Researcher: The target is a DUF465 domain-containing protein from Microvirga, possibly just one domain of it: MPKSPIAQQRHHSPGFYSTIREVLHTLGNIDFQNEFDLDRVDKGVPDEELKQYIKQQIRAAHQRKRQSYVDLLHELRKQRAHQSFAA

The starting design is a 91-residue minibinder: DEEEEEEILELIERVINVQPAVRVFMHNKKMNPDDKKRIKSLYRELQKILEKLIEYAESGADSGFSDPEFRRLLRKAARLMRALARIMRRA

Predicted structure:
């Protein structure tokens, strides 16, 4: 009863919300790693100019990685909307 | 329903897109510590609401979206997003 194959899975593919959940989890993990890496640089690099340069590189890499998952979310939304429109 | 699904997806994107700003404020040493605590609490609560909304959507789109708790959580998330934005604007 709770798992009608027509209403539950075929309307909202089990992979869609599972993938959304994975995107959110992954974003949380990369954000946590970014915080950890920035903190290590703050405590481990005494030269202020070098410290800020390294932190800037860490932030840029983090932003690029985040953008990949934001783009994935946009693609998932597009595919989902296309399925709804075509039906 | 497609409309309810679009609402949750838009909310998810808004929460994701606000996190970099939340991080900037959390690392700002000049910011009021009470405001930092509030931002952290609001963002954490938003994340919990997203988890619940996804569970409603995944477990049964027709029955989940018709559950009054689903609509209540969406409205609560909107209020939290506005409260978060207000704190960040005045800082």
């Amino acid at each position: 009863m709770p798992k009608s194959p027509i209403a539950q899975q075929r309307h909202h593919s089990p992979g869609f919300y599972s993938t959304i959940r994975e995107v959110l989890h992954t974003l949380g993990n990369i954000d946590f790693q970014n915080e950890f890496d920035l903190d290590r640089v703050d405590k481990g690099v005494p030269d202020e100019e070098l410290k800020q340069y390294i932190k800037q590189q860490i932030r840029a890499a983090h932003q690029r990685k985040r953008q990949s998952y934001v783009d994935l979310l946009h693609e998932l939304r597009k595919q989902r909307a296309h399925q709804s429109f075509a039906a | 329903d497609e409309e309810e699904e679009e609402e949750i997806l838009e909310l998810i994107e808004r929460v994701i897109n606000v996190q970099p700003a939340v991080r900037v404020f959390m690392h700002n040493k000049k910011m009021n510590p009470d405001d930092k605590k509030r931002i952290k609490s609001l963002y954490r609560e938003l994340q919990k609401i997203l988890e619940k909304l996804i569970e409603y959507a995944e477990s049964g789109a027709d029955s989940g979206f018709s559950d009054p708790e689903f609509r209540r959580l969406l409205r609560k998330a909107a209020r939290l997003m506005r409260a978060l934005a207000r704190i960040m604007r005045r800082a």

How does it sit?

Modeller: All the structures and effects here are computed predictions of the interface, not measurements. The binder's first helix makes most of the contact. Its Leu9, Ile12 and Ile16 lie against target Phe16, Leu24 and Leu27, while its Glu5, Glu6 and Glu13 pair with target Arg80 and Arg77. Further along, binder Gln19, Arg23 and His27 meet target Asp31 and Glu35. From the second helix, Ile54, Ala57 and Glu58 rest on target Tyr17. This design is the current lead.

Researcher: What does the swap I16L do?

Modeller: It is predicted to diminish binding. Leucine keeps isoleucine's contacts with target Leu24 and Leu27 and the backbone hydrogen bond to target Arg66, which binder Pro20 no longer touches. The differently branched side chain may fit less well, though the contacts say little.

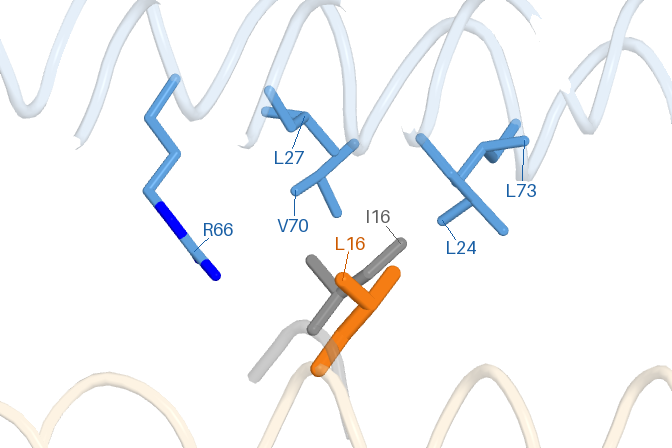
I16L near target Leu24, Leu27 and Arg66, with the old side chain gray, the new one orange and target residues blue. In every panel, a dashed line is a polar contact in that particular model; only those that persist from model to model count as bonds in the text.

Researcher: And I16R?

Modeller: Predicted binding is greatly reduced, and the candidate has no reliable placement on the target. A long, charged side chain probably cannot settle against the target leucines that isoleucine covers.

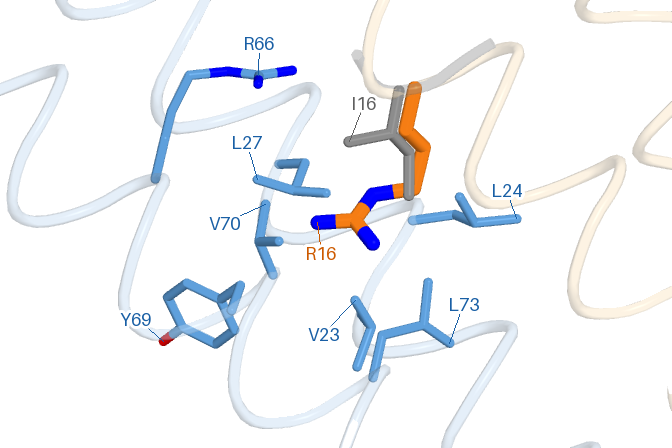
I16R laid onto the earlier pose, near target Leu24, Leu27 and Val70.

Researcher: How does L9F fare?

Modeller: That swap is expected to hurt. Phenylalanine keeps leucine's contacts with target Phe16 and Arg77 and adds Ile20, but the binder shifts, and its Ile16 leaves target Leu24 for Val70. The ring may be too bulky for the original fit.

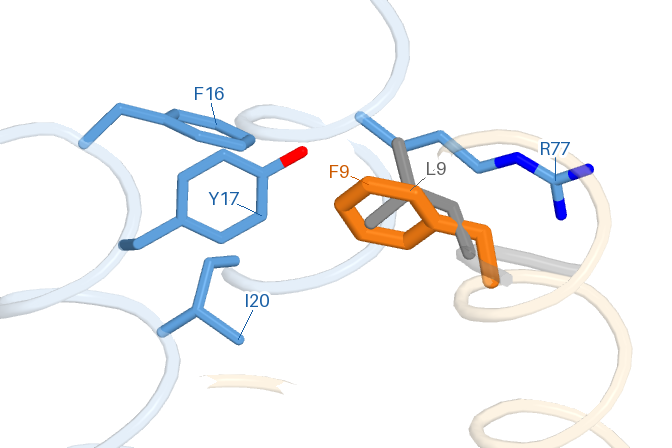
L9F with target Phe16, Ile20 and Arg77.

Researcher: What about E5V?

Modeller: It is predicted to diminish binding sharply. Glutamate hydrogen-bonds to target His12 and Tyr17 and forms a salt bridge, a pairing of opposite charges, with Arg80. Valine can do neither and only leans on Arg80, which plausibly explains why the pose moves.

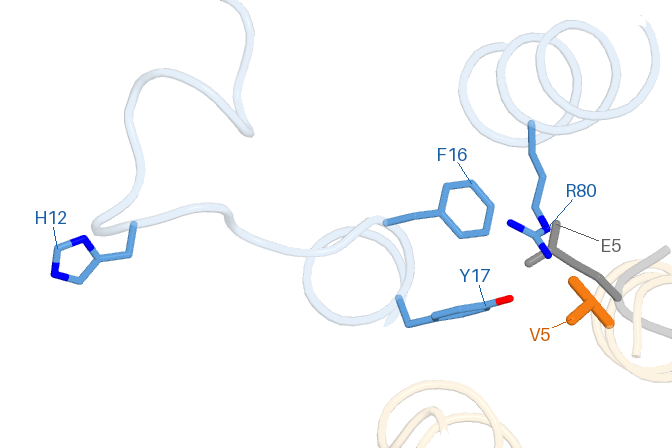
E5V with target His12, Tyr17 and Arg80.

Researcher: What happens with G60H, in a binder loop?

Modeller: Predicted binding is reduced. Neither residue touches the target consistently. Elsewhere, binder Ile16 gains target Leu73 and binder His27 stops packing against target Glu35. That gives no clear cause, although loops often depend on glycine's flexibility.

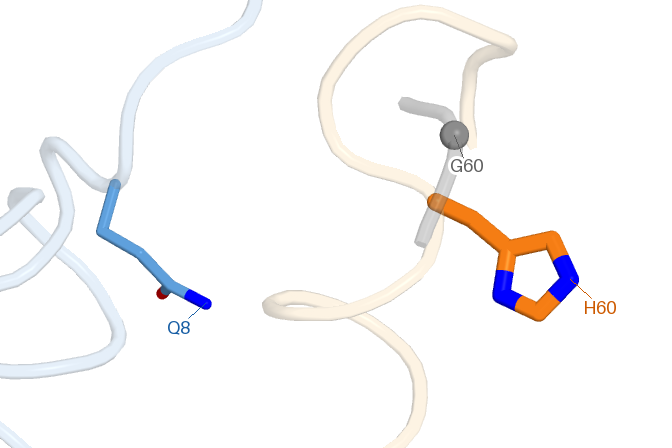
G60H with target Gln8.

Researcher: Suppose R23E and A57S come together?

Modeller: The pair is predicted to boost binding and becomes the current lead. Binder Arg23 pairs with target Glu35 but sits near the positive Arg66. Glu23 instead bridges to target Arg59 and hydrogen-bonds to Asn34 and His62, despite a like charge nearby in Glu35. Binder Ser57 rests on target Tyr17 as alanine does. The new polar network is a plausible cause, but neither swap is tested alone.

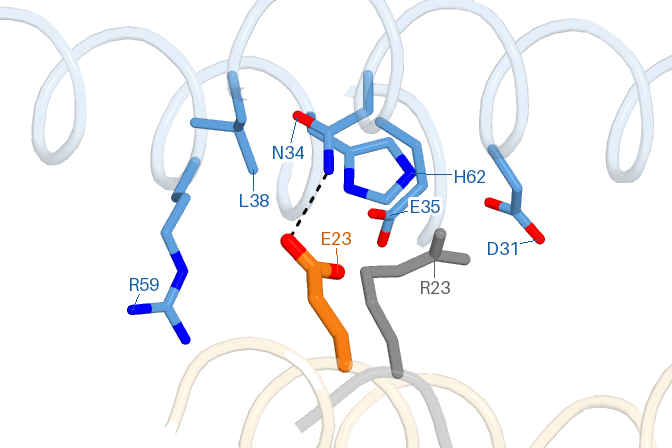
R23E with target Asn34, Glu35, Arg59 and His62.

Researcher: From there, what do E23G and E51K do?

Modeller: Together they are expected to hurt badly, and no trustworthy pose emerges. Glycine removes the side chain that reaches target Asn34, Arg59 and His62, and tends to loosen helices. Binder Glu51 has no lasting target contact to lose, but lysine reverses its charge, so either swap could contribute.

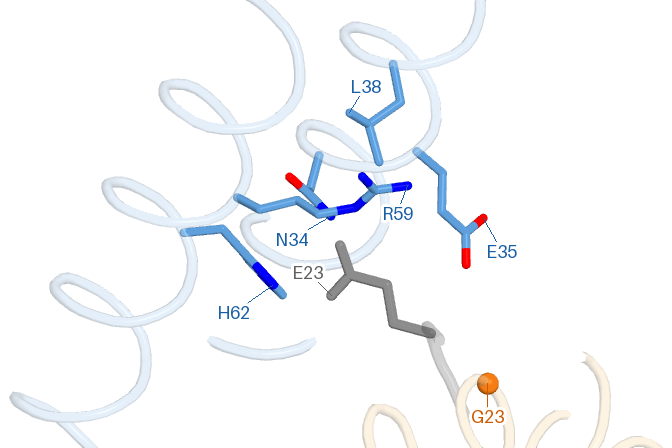
E23G with target Asn34, Arg59 and His62.

Researcher: And E58M, on the second helix?

Modeller: Predicted binding is much reduced. Glutamate lies against target Tyr17 and pairs with Arg21, whereas methionine ends up on His25 and Gly28 in a shifted pose. Binder Glu5 also loses target Tyr17. The salt bridge may help keep the helices in register.

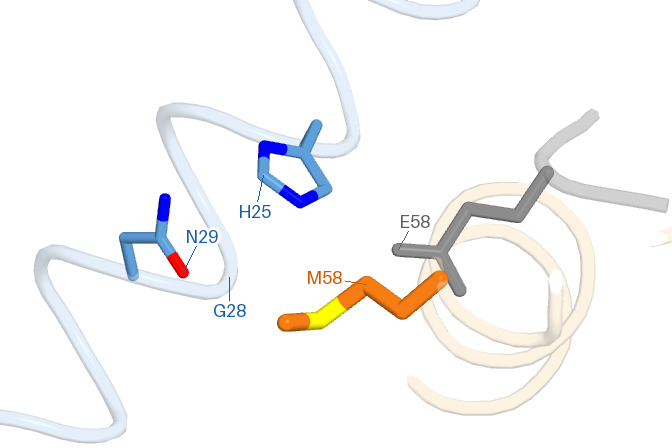
E58M near target His25 and Gly28, with the old binder laid onto the new pose.

Researcher: What does H27E do?

Modeller: Predicted binding is essentially unchanged, so the current lead keeps histidine. That residue hydrogen-bonds to target Glu35 and touches Leu38, while glutamate turns to target Lys55 and Arg59 for salt bridges. The exchange appears to be roughly even.

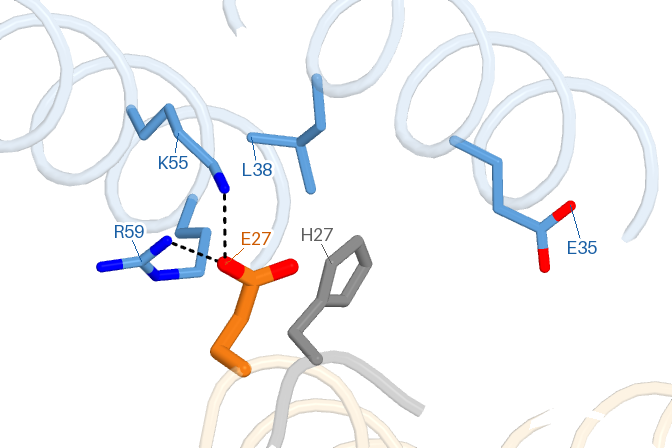
H27E with target Glu35, Leu38, Lys55 and Arg59.

Researcher: How about L50Y?

Modeller: This swap is expected to hurt severely, leaving the binder without a dependable position. Its Leu50 only grazes target Leu24, so there is little direct contact to lose. The large, polar-tipped ring may crowd the interface or disturb the binder's own packing.

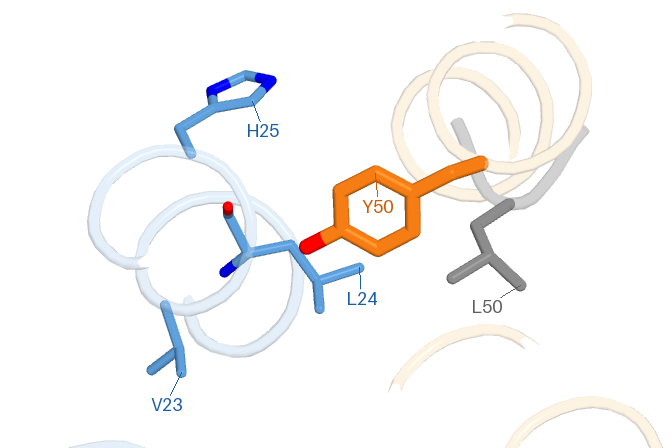
L50Y laid onto the earlier pose, near target Val23, Leu24 and His25.

Researcher: What comes of E5Q with E51D?

Modeller: They are predicted to diminish binding. Binder Gln5 hydrogen-bonds to target Tyr17 and Arg80 but lacks the charge for a salt bridge. Binder Asp51, like the glutamate, makes no stable contact. A need for charge at position 5 would fit the valine result too, though this candidate does not isolate it.

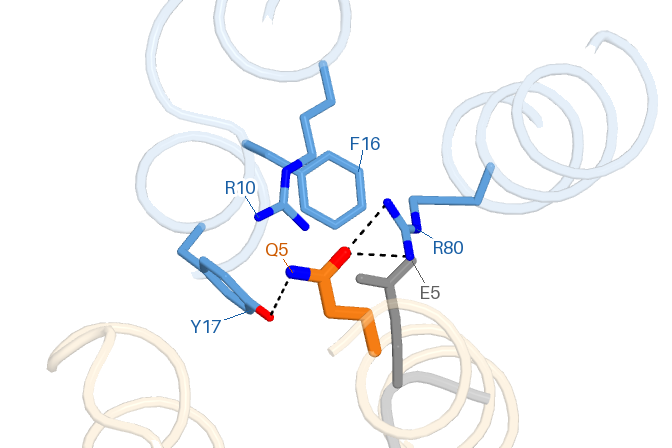
E5Q with target Tyr17 and Arg80.

Researcher: And L50A with E51D?

Modeller: Predicted binding is strongly reduced. Binder Ala50 loses leucine's light touch on target Leu24, and the pose shifts, with binder Asp51 now pairing with target Arg21. The new salt bridge does not rescue the candidate. Leucine's bulk may support the helix packing, but the two effects cannot be separated.

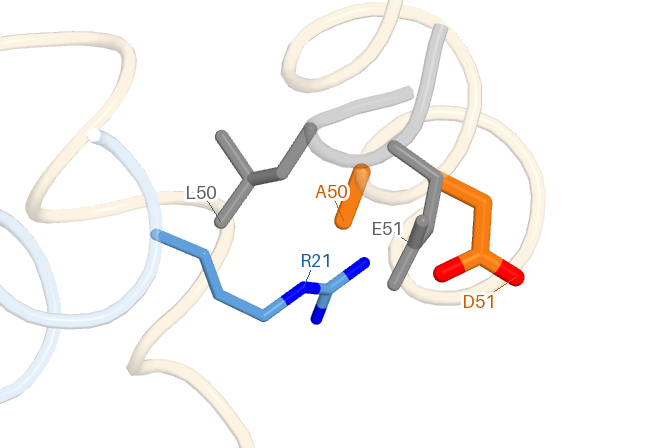
E51D and L50A near target Arg21, with the old binder laid onto the new pose.

Researcher: What does E51Q do by itself?

Modeller: It is expected to hurt considerably. Neither side chain holds on to the target, yet binder Gln19 and Glu23 lose hydrogen bonds to target Arg66 and His62, respectively. The local contacts do not explain so large an effect.

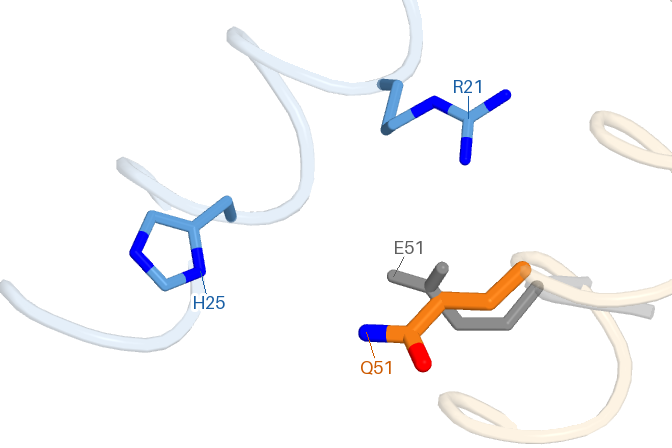
E51Q with target Arg21 and His25.

Researcher: And E51I?

Modeller: Predicted binding is improved, and this candidate becomes the current lead. Isoleucine settles against target Leu24 and His25, where glutamate makes no lasting contact. Binder Tyr43 and Gln47 also gain hydrogen bonds to target Arg66 and Asp31, respectively. Since glutamine removes the charge too, the benefit probably comes from nonpolar packing.

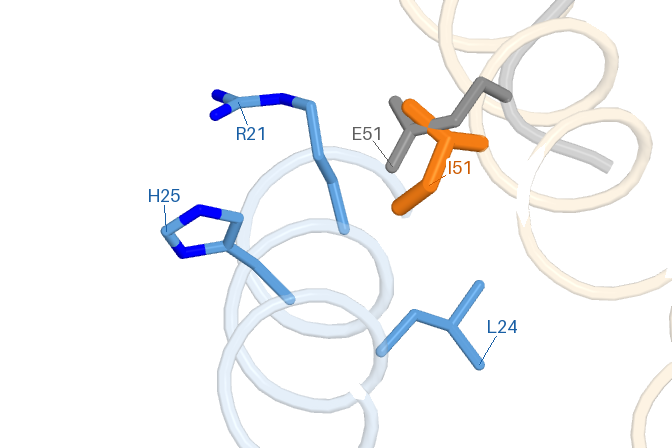
E51I with target Arg21, Leu24 and His25.

Researcher: What about E2W with E23P?

Modeller: The combination is predicted to diminish binding greatly. Binder Trp2 loses glutamate's hydrogen bond to target Ser84. Binder Pro23 merely brushes the target, giving up the Arg59 salt bridge and the hydrogen bonds to Asn34, His62 and now Gln63. Proline may also distort the helix, but each swap's share is unknown.

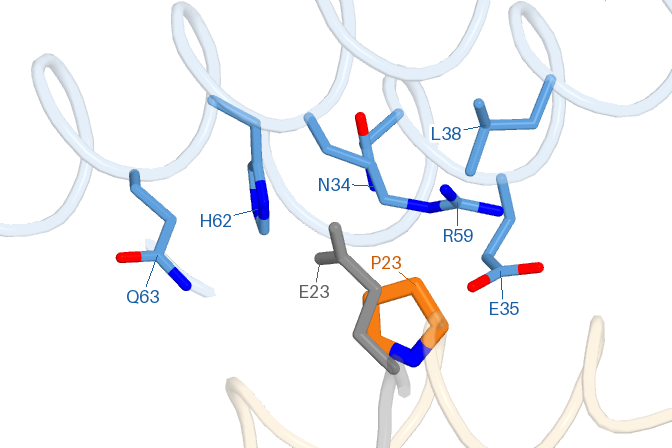
E23P with target Asn34, Arg59, His62 and Gln63.

Researcher: How does E23R with E58L turn out?

Modeller: Predicted binding is heavily reduced. Back at binder position 23, arginine finds no steady partner in place of glutamate's network. Binder Leu58 still lies on target Tyr17 and Ser18 but cannot pair with Arg21. Each swap removes a salt bridge, so both are suspects.

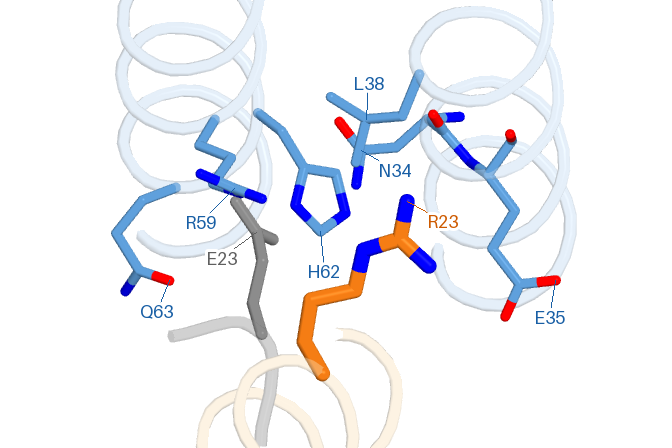
E23R with target Asn34, Glu35, Arg59 and His62.

Researcher: What does L9H do?

Modeller: It is expected to hurt a great deal. Histidine touches target Phe16 and Arg77 just as leucine does, while binder Glu2 loses target Ser84. A polar ring probably suits this greasy spot poorly. With the phenylalanine result, that suggests both shape and nonpolar character matter.

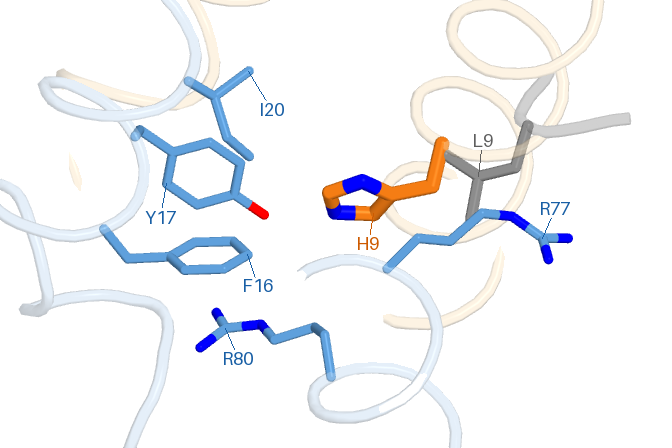
L9H with target Phe16 and Arg77.

Researcher: And K40R?

Modeller: Predicted binding is about unchanged, and the swap is not kept. Arginine forms a salt bridge with target Glu35 that lysine does not, while binder Ile16 loses target Leu27. The gain and loss may cancel.

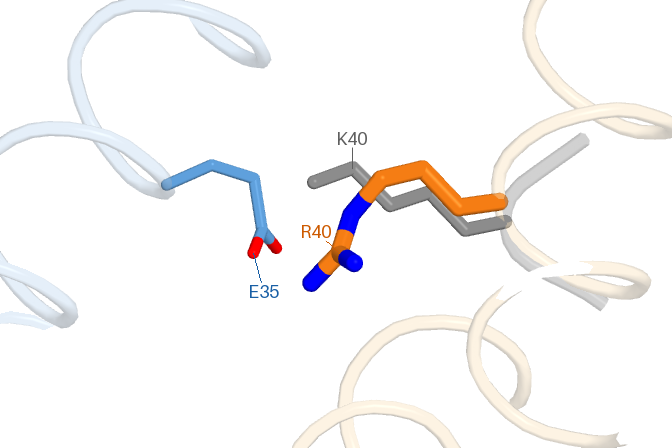
K40R with target Glu35.

Researcher: Which design comes out best overall?

Modeller: The one carrying R23E, A57S and E51I. Its modelled interface is confident, and its predicted binding is greatly improved over the start. Its sequence is: DEEEEEEILELIERVINVQPAVEVFMHNKKMNPDDKKRIKSLYRELQKILIKLIEYSESGADSGFSDPEFRRLLRKAARLMRALARIMRRA

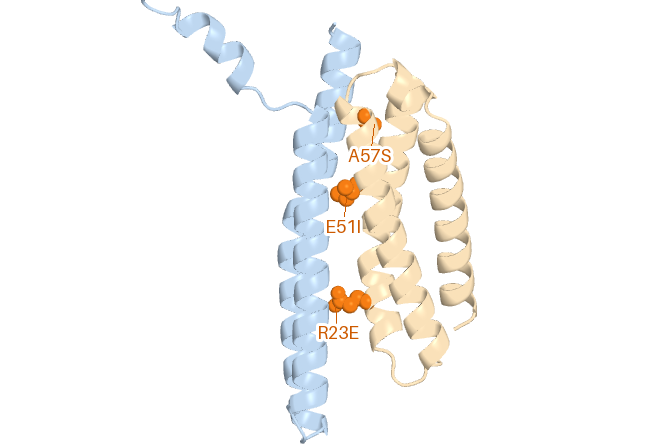
The final complex, with the target pale blue, the binder pale orange and side chains that differ from the start as orange spheres.

Researcher: So what does this target want from a binder?

Modeller: The predictions favor a nonpolar middle with closely fitting side chains. That means binder Leu9 against target Phe16, Ile16 against target Leu27, Val70 and Leu73, and Leu50 and Ile51 against target Leu24. Around it, they favor glutamates facing the target's arginines: binder Glu5 at Arg80, Glu58 at Arg21 and, on evidence from paired swaps only, Glu23 at Arg59. Binder positions 27 and 40 tolerate the alternatives tried, though their new salt bridges bring no clear predicted gain. The predictions weigh against rings at binder positions 9 and 50, arginine or even leucine at 16, glutamine at 51, histidine for the loop's Gly60, and uncharged replacements for those glutamates.